Side-chain replacements in a nanobody against UPF0235 protein FHP06_08210

The starting design was a 122-residue nanobody that sat against a largely helical surface of UPF0235 protein FHP06_08210, from Actinomycetota. All structures were computed, and each outcome describes a predicted shift in binding rather than a measurement.

Target sequence: MRVTIRVRPGARKPEVGGTHDGALVVKVAAVPEGGRATQAALVALAEALGVPRRDVTLVTGMTSRTKIVEIPEESAPVYEALTHLP

Starting nanobody: QVQLQESGGGLVQAGGSLRLSCAASGTLSGVFLWGWYRQAPGKERELVAGIRGNGSTFYADSVKGRFTISRDNAKNTVYLQMNSLKPEDTAVYYCAVLKRLSASSSYVKAYWGQGTQVTVSS

In silico complex, binder last:
Amino acid sequence: MRVTIRVRPGARKPEVGGTHDGALVVKVAAVPEGGRATQAALVALAEALGVPRRDVTLVTGMTSRTKIVEIPEESAPVYEALTHLP
Amino acid sequence: QVQLQESGGGLVQAGGSLRLSCAASGTLSGVFLWGWYRQAPGKERELVAGIRGNGSTFYADSVKGRFTISRDNAKNTVYLQMNSLKPEDTAVYYCAVLKRLSASSSYVKAYWGQGTQVTVSS
Repeated sequence: MRVTIRVRPGARKPEVGGTHDGALVVKVAAVPEGGRATQAALVALAEALGVPRRDVTLVTGMTSRTKIVEIPEESAPVYEALTHLP
Repeated sequence: QVQLQESGGGLVQAGGSLRLSCAASGTLSGVFLWGWYRQAPGKERELVAGIRGNGSTFYADSVKGRFTISRDNAKNTVYLQMNSLKPEDTAVYYCAVLKRLSASSSYVKAYWGQGTQVTVSS
């Protein structure tokens, strides 16, 4: 299934939860340079969903903080729960 | 390790009420959501209501004003009070606990009950 995420680089620690304009917020410690924040966001999302990293793939938005990612259908309940965090 | 046991499901007429219970065993440290999902035949499981780690509650739009979630910490139990039930509320209701496995990471573990059937007749 495809979902929209909003990446926030430069955080103190990784954190996944809440929404910004309907996009799931993914906070990462990585800096916003050279695709590092993107890779850290996909790792953080896979960890938060409890799925293998290889099952979380970027669809669009390599250079954008707003990204479309592919996640497993079985992770949908956890994804939904994360969107309800403050 | 968390184990969940739902109870309180059953058959009720439209307009009626039911109270679901979810008792937990195990440690609840790190829980950021304790709530209820439901799955109707041929439909995907959907989040219905939850209590966040900070104690705040949320509800799906389809149940707002009709359902109330509460927690009794002494009994390690959450309740879903379902009022003004509609045939569309017919589903298996699952209790779920979502925990962060470490304060220093985003790792989440979901724990599920076996489900309790709610059937609302017209």

Numbering runs sequentially along each chain, not by an antibody scheme. The nanobody's framework residues Tyr37, Leu47 and Trp112 met target Pro77, Glu80 and His84. In CDR1, Phe32 and Leu33 covered target Ala81, Leu82 and Leu85, while Arg52 and Phe58 of CDR2 engaged target His84. CDR3 stretched from target Val78 across Ala44, Glu47 and Ala48 to Lys13. Each candidate carried replacements in the nanobody and was compared with the template, the best design so far.

1. Arginine 52 to tryptophan, with leucine 98 to phenylalanine, was predicted to diminish binding. Trp52 lay against target Ala81 and Leu85 but gave up arginine's hydrogen bond to the His84 backbone. Phe98 still touched target Val78. CDR3 hydrogen bonds to target Lys13 and Ala44 also disappeared, so the added bulk may have disturbed the wider fit.

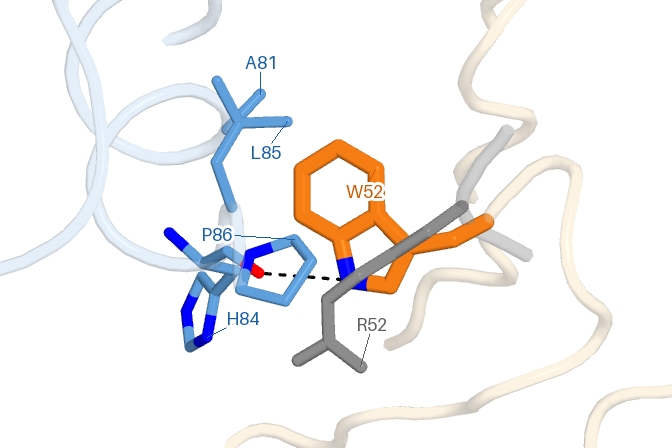
Arginine 52 to tryptophan near target Ala81, His84, Leu85 and Pro86, with the old side chain gray, the new one orange and target residues blue. These views use one predicted model apiece and draw its polar contacts as dashes; the description keeps to bonds found in a majority of the models.

2. Arginine 52 to valine and valine 108 to alanine left predicted binding about level, and the template stayed. Val52 met target Leu85 and Pro86, and Ala108 added a backbone hydrogen bond with target Glu47. These gains perhaps offset lost hydrogen bonds to target His84, Glu80 and Lys13.

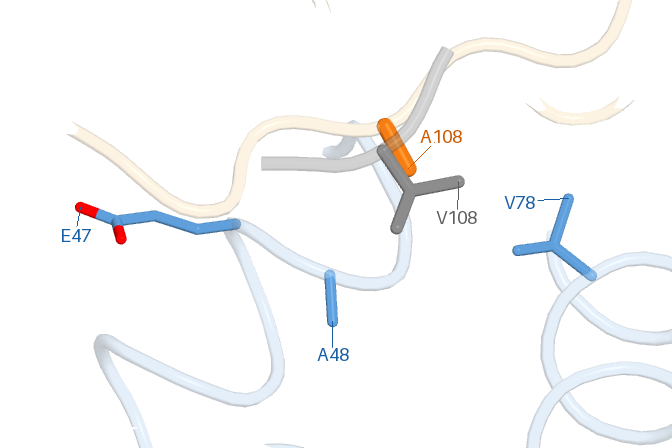
Valine 108 to alanine beside target Glu47, Ala48 and Val78.

3. Phenylalanine 32 to tryptophan alone was predicted to diminish binding. The larger ring kept target Leu82 but traded Leu85 for Ala81. The nanobody's Ser106 and Val108 lost their hold on target Ala44, Glu47 and Ala48, suggesting that extra bulk in CDR1 unsettled CDR3.

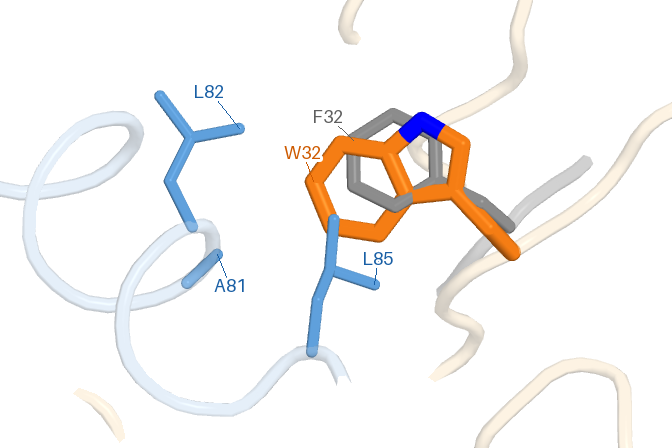
Phenylalanine 32 to tryptophan among target Ala81, Leu82 and Leu85.

4. Phenylalanine 32 to leucine came with leucine 98 to tryptophan, and the pair was expected to diminish binding. Leu32 retained only target Leu85, and Trp98 touched Ala81 instead of Val78. Framework Leu47 also let go of target Glu80 and His84. Neither replacement could be blamed separately.

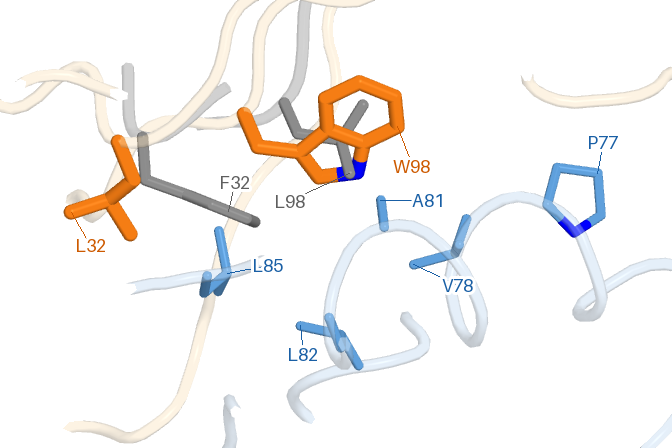
Leucine 98 to tryptophan and phenylalanine 32 to leucine near target Pro77, Val78, Ala81, Leu82 and Leu85.

5. Leucine 33 to proline, with tyrosine 107 to leucine, was predicted to diminish binding greatly. The old residues had rested on target Ala81 and Glu47, respectively, but this candidate could not be placed reliably. Proline lacks a backbone NH and may have distorted the end of CDR1.

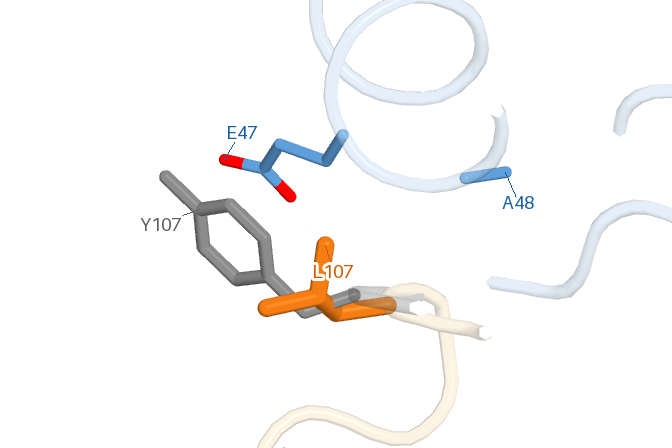
Tyrosine 107 to leucine beside target Glu47 and Ala48.

6. Leucine 98 to asparagine and alanine 103 to serine sharply diminished predicted binding. Where leucine had pressed against target Val78, Asn98 only grazed Val78 and Ala81, and Ser103 lost the backbone hydrogen bond to target Lys13. A polar amide was probably ill suited to that nonpolar patch.

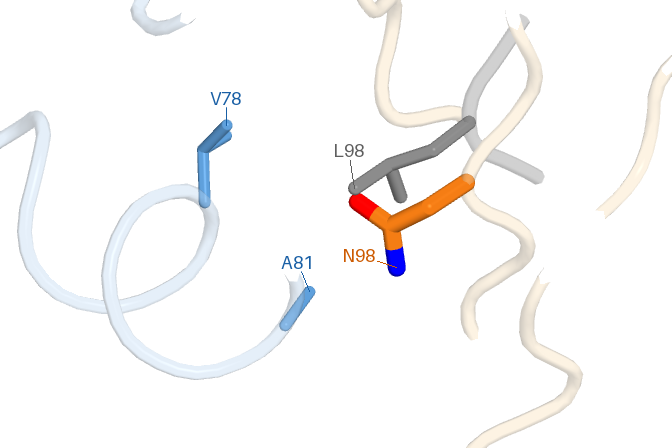
Leucine 98 to asparagine near target Val78 and Ala81.

7. For phenylalanine 32 to tyrosine with arginine 52 to asparagine, the prediction was diminished binding. Tyr32 still covered target Leu82 and Leu85, and Asn52 still hydrogen-bonded to the target's His84 backbone. The contacts did not explain the result.

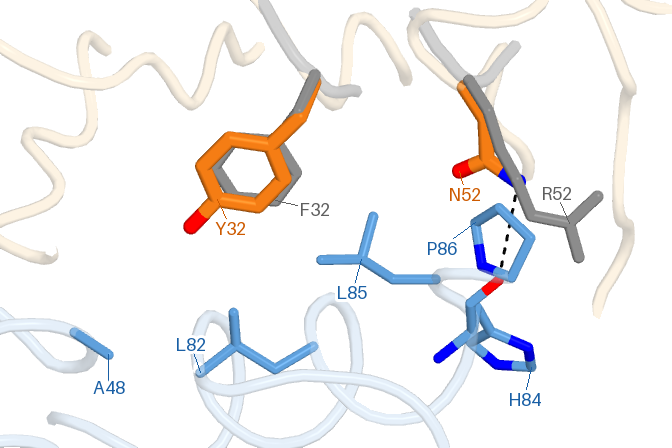
Arginine 52 to asparagine and phenylalanine 32 to tyrosine near target Leu82, His84, Leu85 and Pro86.

8. Leucine 98 to valine, paired with tyrosine 107 to leucine, was predicted to diminish binding. Leu107 stayed on target Glu47, whereas Val98 touched Ala81 in place of Val78. The shorter, branched valine may have filled this space less well.

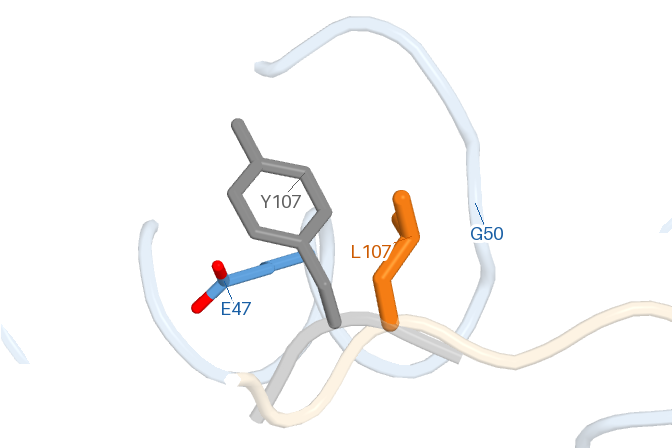
Tyrosine 107 to leucine near target Glu47 and Gly50.

9. Leucine 33 to histidine was predicted to diminish binding severely. Leucine had lain against target Ala81, and with histidine no dependable arrangement of the complex emerged. This lone replacement suggested that a polar ring fitted poorly against that small hydrophobic surface.

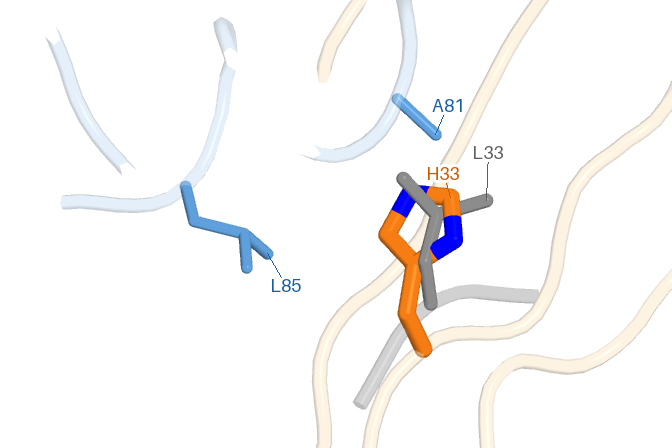
Leucine 33 to histidine near target Ala81 and Leu85.

10. Leucine 33 to isoleucine and phenylalanine 58 to leucine together diminished predicted binding. Both kept their target partners, Ala81 and His84, but the nanobody shifted. It gained some packing elsewhere while losing hydrogen bonds to target His84 and Lys13. Even among hydrophobic side chains, shape apparently mattered.

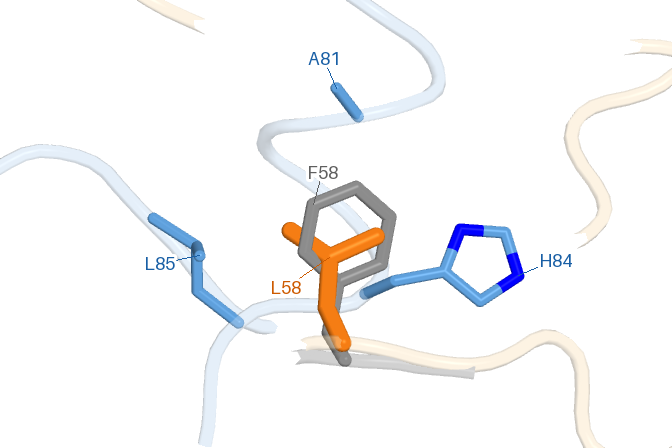
Phenylalanine 58 to leucine near target Ala81, His84 and Leu85, with the old binder laid onto the new pose.

11. Serine 106 to proline was predicted to boost binding, and this candidate became the template. Serine's hydrogen bonds to target Ala44 and Glu47 gave way to a ring nestled among Pro14, Ala44, Glu47 and Ala48. The nanobody's Ser105 now hydrogen-bonded to target Glu47, and its Val108 formed a backbone hydrogen bond with Ala48. Proline probably both filled a largely nonpolar hollow and stiffened CDR3.

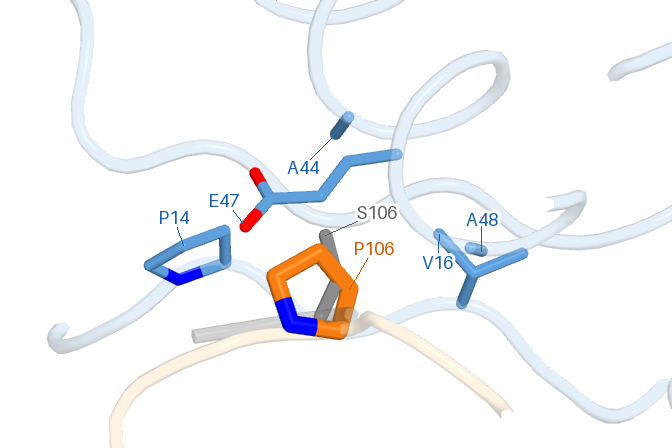
Serine 106 to proline among target Pro14, Val16, Ala44, Glu47 and Ala48.

12. Phenylalanine 58 to leucine, with serine 104 to glycine, was expected to diminish binding greatly. Leu58 still touched target His84, and position 104 had no lasting contact in either form. The new hydrogen bonds from Ser105 and Val108 vanished, however. Glycine may have loosened CDR3, perhaps compounding the loss of the aromatic ring.

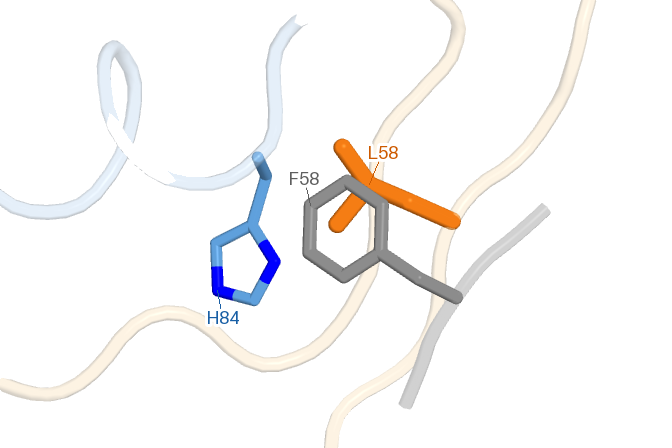
Phenylalanine 58 to leucine beside target His84.

13. Arginine 52 to phenylalanine diminished predicted binding. The ring spread over target His84, Leu85 and Pro86 but could not hydrogen-bond to the His84 backbone. Binder Leu33 lost target Ala81, and binder Leu47 lost His84, as though the rigid ring had crowded them out.

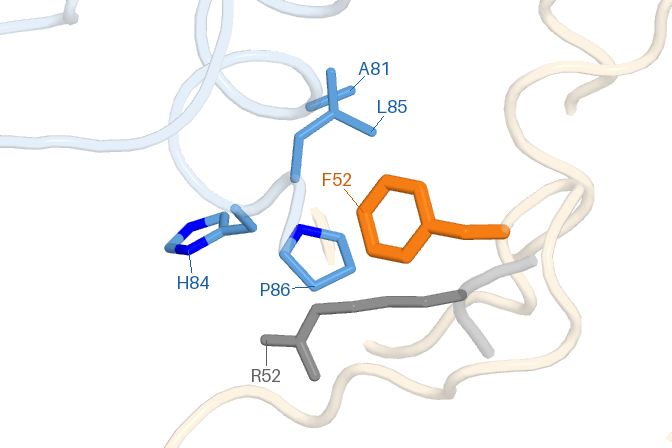
Arginine 52 to phenylalanine near target Ala81, His84, Leu85 and Pro86.

14. Arginine 52 to leucine made no clear difference to predicted binding and was not kept. Leu52 exchanged arginine's contacts with target His84 for packing against Leu85. Aliphatic contact could apparently substitute for the hydrogen bond, as valine had suggested.

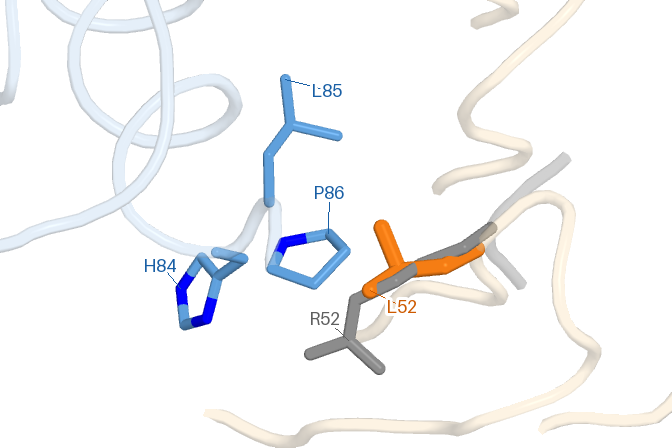
Arginine 52 to leucine near target His84, Leu85 and Pro86.

15. Asparagine 54 to aspartate and tyrosine 107 to serine were predicted to boost binding, and both entered the template. Position 54 lost its faint touch on target Pro86. Whereas tyrosine had covered target Glu47 and Gly50, Ser107 merely brushed Glu47 and Ala48. With contacts only lost, the interface offered no evident explanation, and neither replacement could claim the gain.

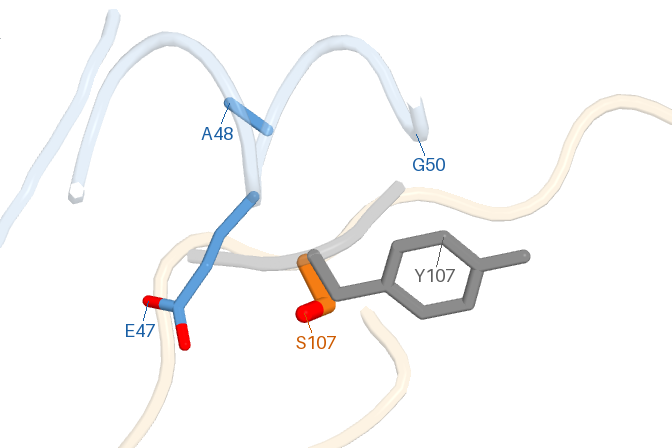
Tyrosine 107 to serine near target Glu47, Ala48 and Gly50.

16. Phenylalanine 58 to valine, with arginine 100 to glycine, was predicted to diminish binding steeply. No reliable complex was obtained. Phe58 had rested on target His84, while Arg100 had only skimmed target Val16 and Leu85. Once more a loss of the ring had come with a glycine in CDR3, and either could have mattered.

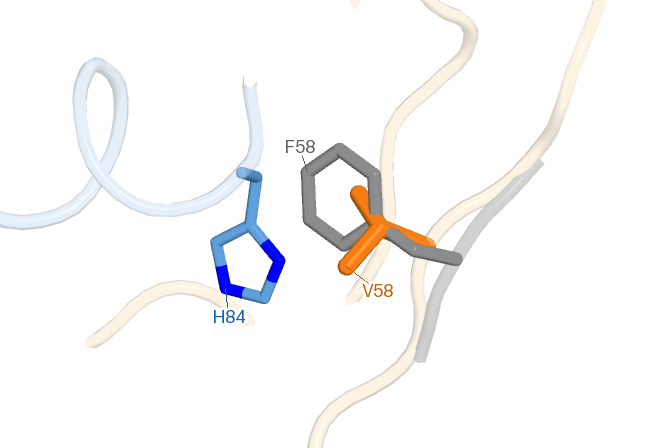
Phenylalanine 58 to valine beside target His84, with the variant laid onto the earlier design's pose.

17. Phenylalanine 32 to leucine and alanine 110 to leucine boosted predicted binding, giving a new template. Leu32 kept target Leu85 but released Leu82. Leu110 packed against target Pro77 and Val78, where alanine had scarcely reached Val78, and binder Leu98 moved from Val78 to Leu85. The hydrophobic side chains seemed to share the surface better. Leu32 had also appeared in the unsuccessful candidate 4, so its value may have depended on its partners.

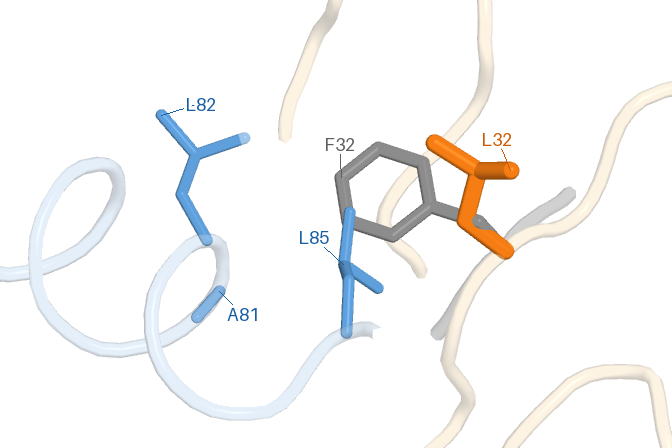
Phenylalanine 32 to leucine near target Ala81, Leu82 and Leu85.

18. With phenylalanine 58 to tyrosine and serine 105 to threonine, predicted binding held steady, and the template stood. Tyr58 kept an aromatic ring against target His84, and Thr105, like serine, only grazed target Pro14 and Glu47. Both replacements were chemically conservative.

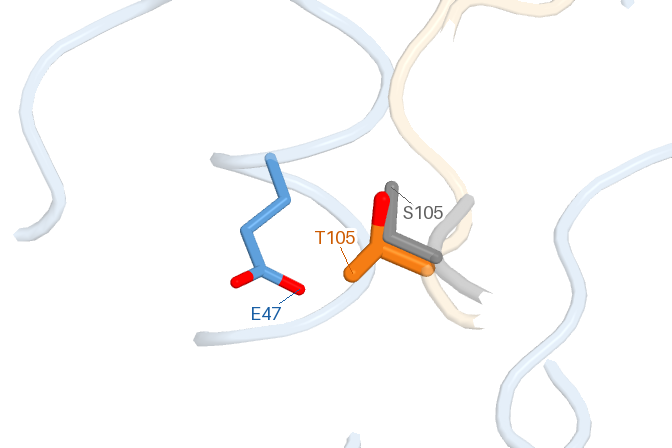
Serine 105 to threonine beside target Glu47.

19. Leucine 32 to valine and alanine 103 to phenylalanine left predicted binding essentially unchanged, so neither was adopted. Val32 still met target Leu85. Phe103 kept the hydrogen bond to target Lys13, which used the nanobody's backbone and so needed no particular side chain.

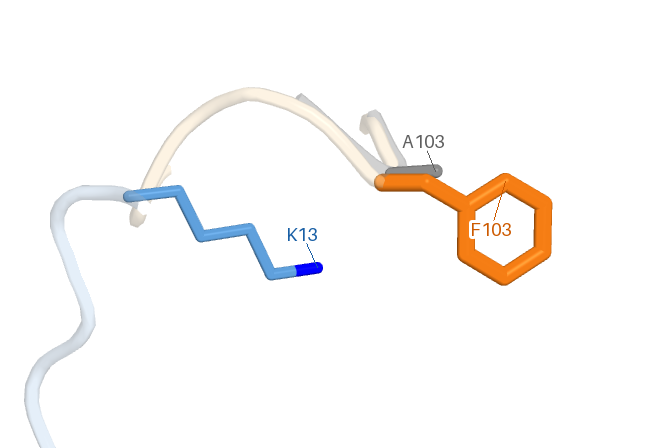
Alanine 103 to phenylalanine beside target Lys13.

The best design was candidate 17, carrying Leu32, Asp54, Pro106, Ser107 and Leu110. Together these replacements were predicted to boost binding greatly over the start, and the interface was modelled with confidence.

Final nanobody: QVQLQESGGGLVQAGGSLRLSCAASGTLSGVLLWGWYRQAPGKERELVAGIRGDGSTFYADSVKGRFTISRDNAKNTVYLQMNSLKPEDTAVYYCAVLKRLSASSPSVKLYWGQGTQVTVSS

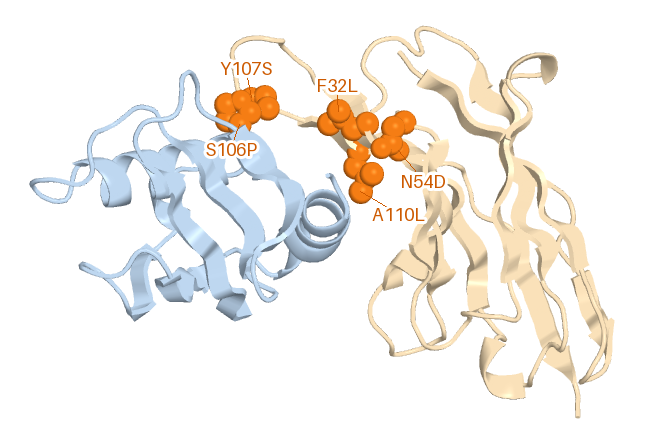
The whole final complex, with the target pale blue, the binder pale orange and side chains that differ from the start as orange spheres.

The predictions favored aliphatic side chains over the target's surface from Pro77 to Leu85: leucine at binder positions 33, 98 and 110, and leucine or valine at 32. They favored an aromatic ring at 58 against target His84 and, in the clearest single gain, proline at 106 between the target's Pro14 loop and Ala44 helix. Position 52 accepted arginine or an aliphatic residue, and 107 needed no large side chain. Framework Tyr37, Leu47 and Trp112 held target Pro77, Glu80 and His84 in the final design but were never varied.

The predictions argued against tryptophan at 32, phenylalanine at 52 and histidine at 33. Proline at 33, any departure from leucine at 98, loss of the ring at 58 and glycines in CDR3 also looked unfavorable, though these were tested only in pairs.